Changing a minibinder against a Paenibacillus DUF1292 protein

The target is the DUF1292 domain-containing protein from Paenibacillus.

Target sequence: MKDYRLEDVQPIRVLRDAYGDELELEDGGRAAVFRIQAEFAVGGSRYAVLESERAKPDDEPAVFRIVPAGGGWELETIEDDEEWELVAELYDEMTVDFDGE

Starting binder: GRRLTRRRYREILRERDREYYERIKKIVEELRERFGLSKQAERQLFYLILKLVVKEGEKYSRKEIEEYLEEMRKEDPFFDMPDWRIKQ

All structures and binding effects here are computed, not measured, and may be mistaken.

1. What happens when the starting binder takes Arg6→Pro and Arg85→Asp? Prediction: binding stays about the same, and the starting binder remains the current lead. In the binder's first helix, proline gives up salt bridges to target Glu60 and Asp92 but still touches target Trp84. In the binder's tail, Asp85 sits near the like-charged target Glu74, yet keeps the backbone hydrogen bond to target Glu26, which needs no particular side chain.

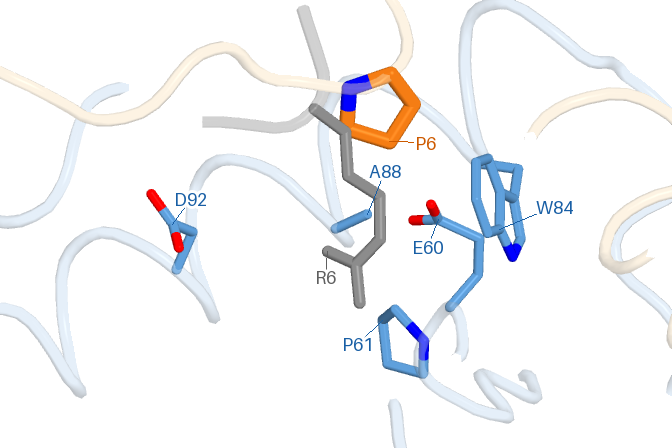
Arg6→Pro near target Glu60, Trp84 and Asp92, with the old side chain gray, the new one orange and target residues blue. Only one of the repeated predictions is pictured each time, with dashes for its possible hydrogen bonds; a bond that most other predictions lack is treated as absent in the text.

2. How does the binder fare with Gln40→Trp, Arg43→Trp, Asp80→Trp and Pro82→Leu? Prediction: binding weakens, and the changes are dropped. In the third helix, binder Trp40 leaves target Phe64 for Phe34 and Pro61. Binder Trp43 lies against target Asp81, Trp84 and Glu85, without arginine's salt bridge to Asp81 or hydrogen bond to the Ile78 backbone. A bulky ring may suit this acidic patch poorly, though no change is tested alone.

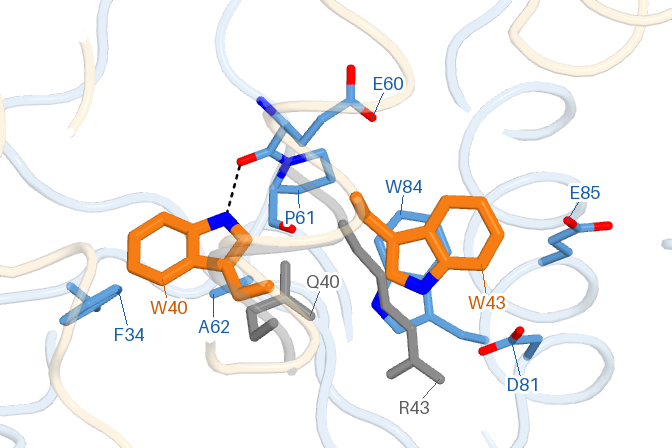
Gln40→Trp and Arg43→Trp with target Phe34, Pro61, Asp81 and Trp84.

3. What about Lys39→Leu with Arg43→Phe? Prediction: this pair weakens binding and is set aside. Both original side chains form salt bridges with target Asp81. Their replacements still touch it, with leucine also meeting target Glu79 and Asp80, and phenylalanine target Glu85. Covering carboxylates with hydrocarbon probably costs them water without offering a polar partner.

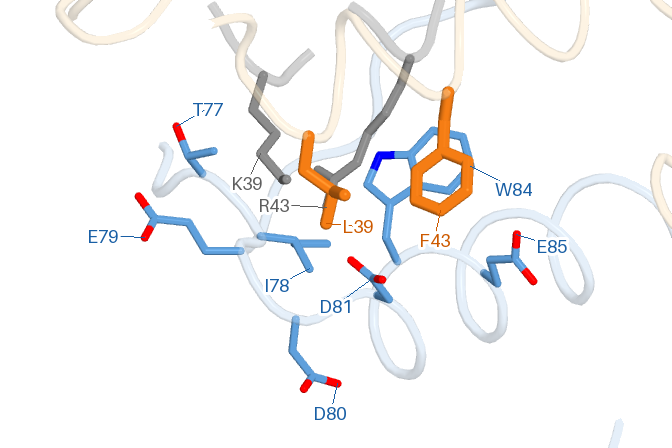
Lys39→Leu and Arg43→Phe beside target Glu79, Asp81, Trp84 and Glu85.

4. What follows from Arg3→Lys, Tyr47→Leu, Glu75→His and Ile86→Ser? Prediction: binding weakens greatly, so the current lead stands. Binder Ile86 nestles among target Tyr19, Leu23, Leu25 and Leu75, whereas serine finds no lasting contact. Binder Leu47 also loses tyrosine's contact with target Trp84. Lost hydrophobic packing is the likely cause, since binder position 3 only grazes the target and position 75 still meets target Lys56.

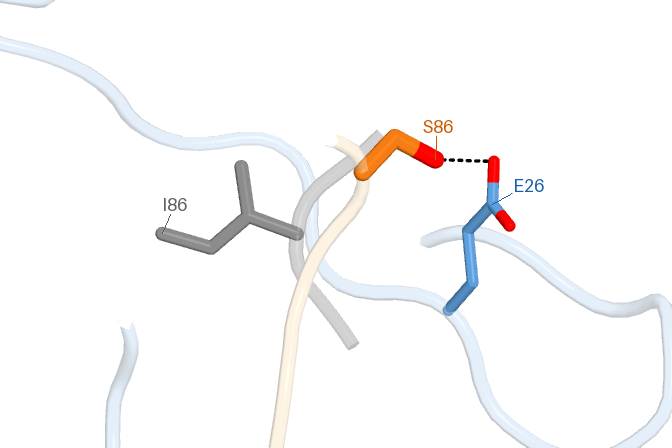
Ile86→Ser with target Glu26, the old binder laid onto the new pose.

5. Where do Arg3→His, Arg6→Phe, Lys55→Asn and Ile86→Trp take us? Prediction: they weaken binding sharply and are not kept. The model cannot place this binder reliably, so there are no new contacts to interpret. Tryptophan might be too large for the site that binder Ile86 fills, but the other changes could also be responsible.

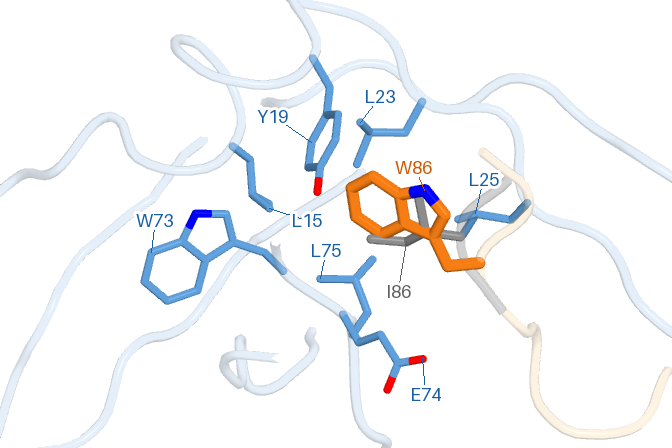
Ile86→Trp with target Tyr19, Leu23, Leu25 and Leu75.

6. What do Glu70→Arg and Met72→Lys do in the binder's fourth helix? Prediction: they strengthen binding greatly, and this design becomes the current lead. Binder Met72 has no stable partner, but lysine forms a salt bridge with target Asp59, which binder Leu48 now touches too. Binder position 70 makes no lasting contact before or after, although reversing its charge may help attract this acidic target. The two contributions cannot be separated.

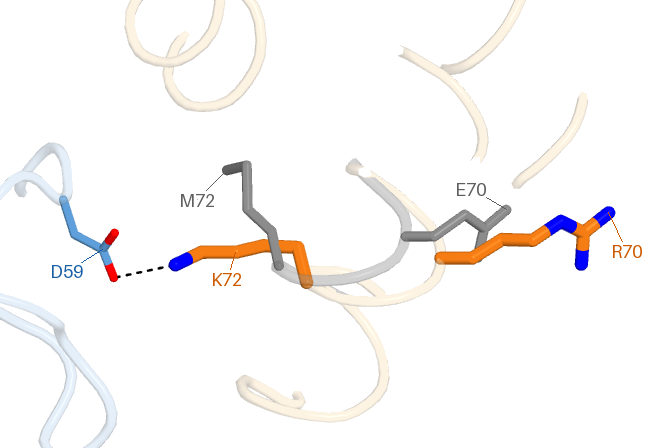
Met72→Lys and Glu70→Arg with target Asp59.

7. How does the current lead respond to Gln44→Arg, Lys55→Asn, Asp76→Ala and Pro77→His? Prediction: binding weakens, and the set is discarded. Binder Lys55, which now pairs with target Asp58, loses that salt bridge as asparagine. Alanine gives up binder Asp76's hydrogen bond to target Ser52 and contact with Arg54. Binder Arg44 keeps a hydrogen bond to the target Glu60 backbone, and binder His77 reaches target Phe34 and Ser52, apparently without repaying the losses.

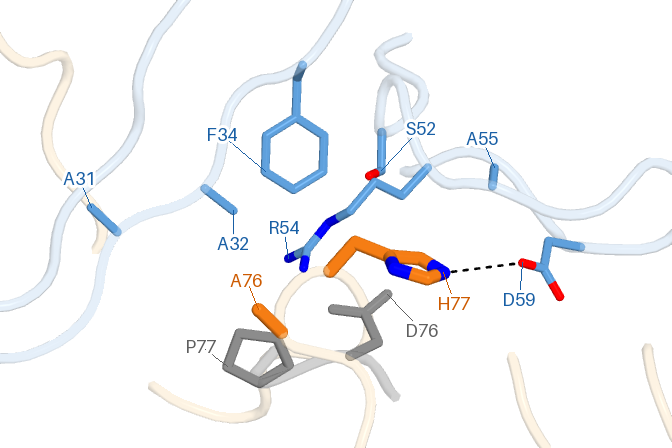
Pro77→His and Asp76→Ala near target Phe34, Ser52 and Arg54, the old binder laid onto the new pose.

8. What comes of Arg7→Lys, Gln40→Glu, Asp76→Asn and Asp83→Glu? Prediction: together they strengthen binding, and all are carried forward. Binder Asn76 hydrogen-bonds to target Asp59 instead of Ser52, plausibly because a neutral amide can approach a carboxylate that would repel aspartate. Binder Glu40 retains hydrogen bonds to target Trp84 and the Val63 backbone, and binder Lys7 stays against target Glu89. Binder Glu83 eases away from target Asp27, perhaps reducing repulsion. No single change can claim the gain.

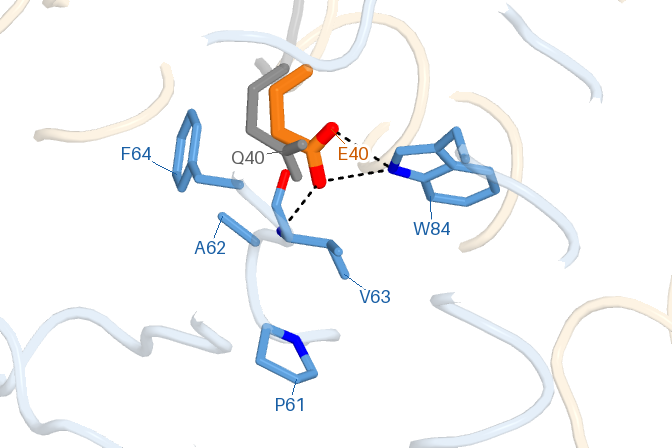
Gln40→Glu with target Ala62, Val63, Phe64 and Trp84.

9. What should we expect from Arg2→Lys, Arg43→His, Phe78→Ile and Trp84→Phe? Prediction: binding is essentially unchanged, and the current lead stays. Binder His43 touches target Asp81 and Trp84 without the former salt bridge. Binder Ile78 loses target Phe64, while binder Phe84 holds target Leu25 and Phe64 and trades Leu75 for Phe34. The smaller hydrophobic residues seem to cover this surface adequately.

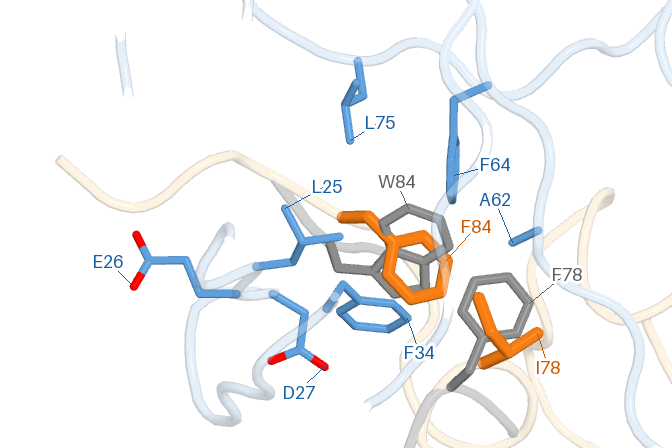
Binder Trp84→Phe and Phe78→Ile with target Leu25, Phe34, Phe64 and Leu75.

10. What is the effect of Arg10→Phe and Lys51→Leu? Prediction: binding is greatly weakened, and neither is kept. Phenylalanine replaces binder Arg10's salt bridge to target Glu85 with packing against target Trp84. Leucine loses binder Lys51's salt bridge to target Glu60 and hydrogen bond to the Asp58 backbone, and finds no substitute. Positive charge probably matters at one or both positions.

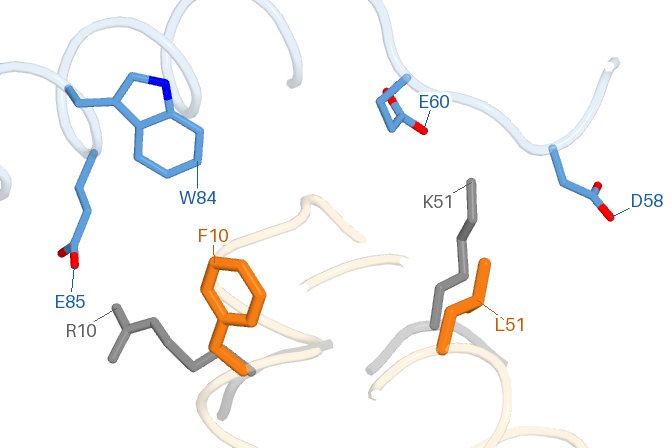
Arg10→Phe and Lys51→Leu with target Asp58, Glu60, Trp84 and Glu85.

11. What if Phe78→Ile comes with Arg85→Met? Prediction: binding holds about level, leaving the current lead in place. Binder Ile78 again keeps target Phe34 and Ala62 while letting go of Phe64. Binder Met85 preserves the backbone hydrogen bond to target Glu26, as aspartate does in design 1, suggesting that this position works mainly through its backbone.

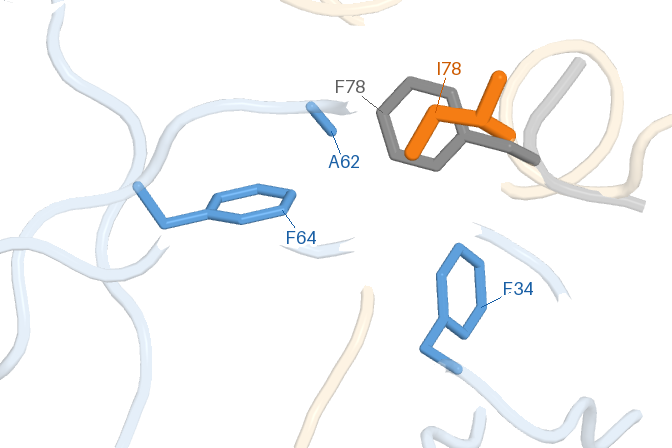
Phe78→Ile beside target Phe34, Ala62 and Phe64.

12. How do Phe35→Tyr, Arg43→Asn, Phe78→Ile and Pro82→Lys play out? Prediction: they strengthen binding, making this design the current lead. Binder Lys82 gains a backbone hydrogen bond to target Asp27, possibly because lysine has the backbone NH that proline lacks. Binder Tyr35 has no lasting target contact, and Ile78 packs as it does in design 11. Binder Asn43 keeps target Trp84 but loses the bonds to target Asp81 and Ile78. Arginine thus looks dispensable there, and bulk may be the trouble in designs 2 and 3. The contacts only partly explain this shared gain.

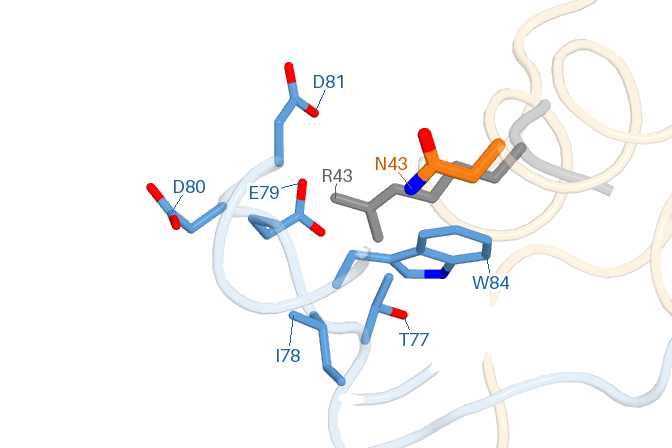
Arg43→Asn with target Ile78, Asp81 and Trp84.

13. What results from Arg32→Asn, Tyr47→Gln, Asp80→Gln and Lys82→Tyr? Prediction: binding weakens severely, and the changes are dropped. In the current lead, binder Tyr47 rests on target Trp84 and hydrogen-bonds to Glu85, binder Asp80 pairs with target Arg30, and binder Lys82 bonds to target Asp27. The new design has no trustworthy placement, so the cause is uncertain. Still, both designs that replace Tyr47 fare much worse, hinting that its ring matters.

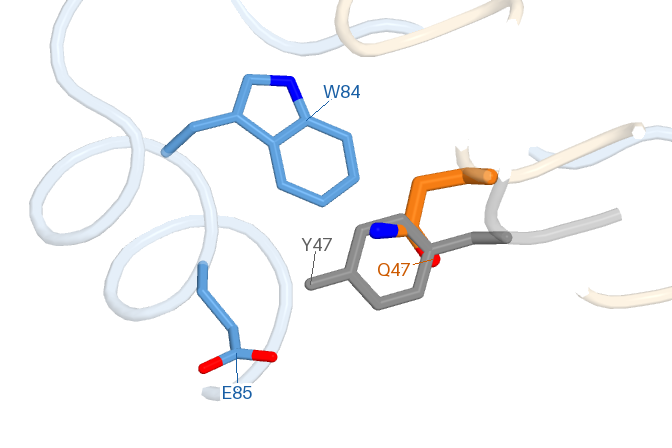
Tyr47→Gln with target Trp84 and Glu85, the variant laid onto the earlier design's pose.

14. What happens with Gly1→Ser, Arg2→Lys, Gln44→Leu and Trp84→Pro? Prediction: this set weakens binding and is not adopted. Binder Arg2 by now forms salt bridges with target Glu60 and Asp92 and backbone hydrogen bonds with Thr95 and Asp97, and lysine keeps none. In design 9, the same change has little to lose. Binder Leu44 drops a hydrogen bond to the target Pro61 backbone, and binder Pro84 loses target Leu75 and Thr77. Any of these losses could contribute.

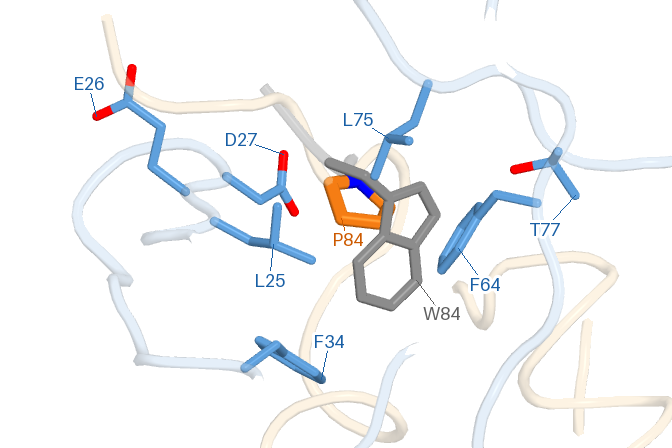
Binder Trp84→Pro with target Leu25, Phe64, Leu75 and Thr77.

15. How about Lys7→His with Asp80→Gln? Prediction: binding weakens, so the current lead is retained. Binder His7 touches target Glu89 but no longer Glu85, and binder Gln80 lies against target Arg30 without aspartate's salt bridge. Binder Arg2 also loses its salt bridges to target Glu60 and Asp92. Poorer charge pairing is a reasonable explanation.

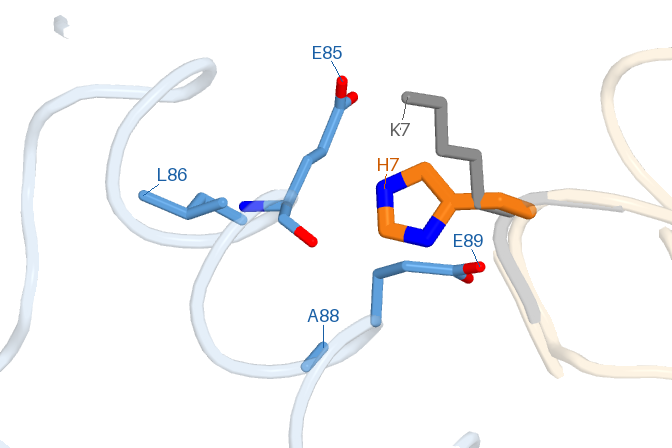
Lys7→His beside target Glu85 and Glu89.

16. What do Arg10→Lys and Lys39→Tyr bring? Prediction: binding hardly shifts, and the current lead stays. Binder Lys10 preserves the salt bridge to target Glu85, suggesting that either positive residue serves. Binder Tyr39 keeps touching target Glu79 but loses the salt bridge to Asp81, which therefore seems inessential.

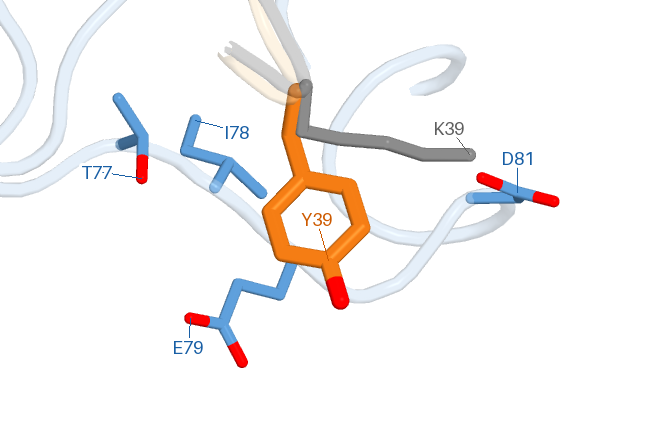
Lys39→Tyr with target Glu79 and Asp81.

The best overall is design 12, which combines the changes of designs 6, 8 and 12. Together they are predicted to strengthen binding greatly over the start, and the interface is modelled with confidence.

Final binder: GRRLTRKRYREILRERDREYYERIKKIVEELRERYGLSKEAENQLFYLILKLVVKEGEKYSRKEIEEYLREKRKENPIFDMKEWRIKQ

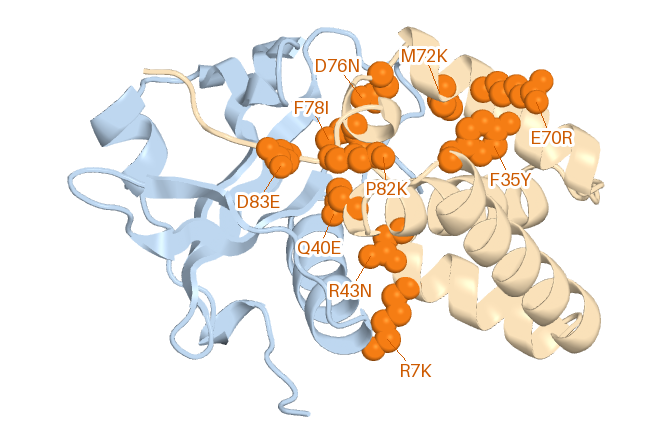
The whole final complex, target pale blue and binder pale orange, with side chains that differ from the start as orange spheres.

What, then, does this target want? The predictions favor positive side chains facing its acidic surface: binder Arg2 and Arg6 at target Glu60 and Asp92, arginine or lysine at binder position 10 for target Glu85, binder Lys51 at target Glu60, and binder Lys72, alongside neutral Asn76, at target Asp59. Not every salt bridge appears necessary, as those from binder positions 6, 39 and 43 can each be lost without an overall penalty in some designs. Acids have a place too, with binder Asp80 facing target Arg30 and binder Glu40 bonding to target Val63 and Trp84.

The predictions also favor binder Tyr47 against target Trp84, and a tail that pairs its backbone with target Glu24, Glu26 and Asp27. That tail covers the target's hydrophobic strands with isoleucine or phenylalanine at binder position 78, an aromatic ring at 84 and isoleucine at 86. Since the changes come in groups, the cautions are inferences: in the binder, avoid large aromatics at 43, a small polar or very bulky residue at 86, proline at 84, replacing Tyr47, and exchanging the charges at 10 and 51 for hydrophobic side chains.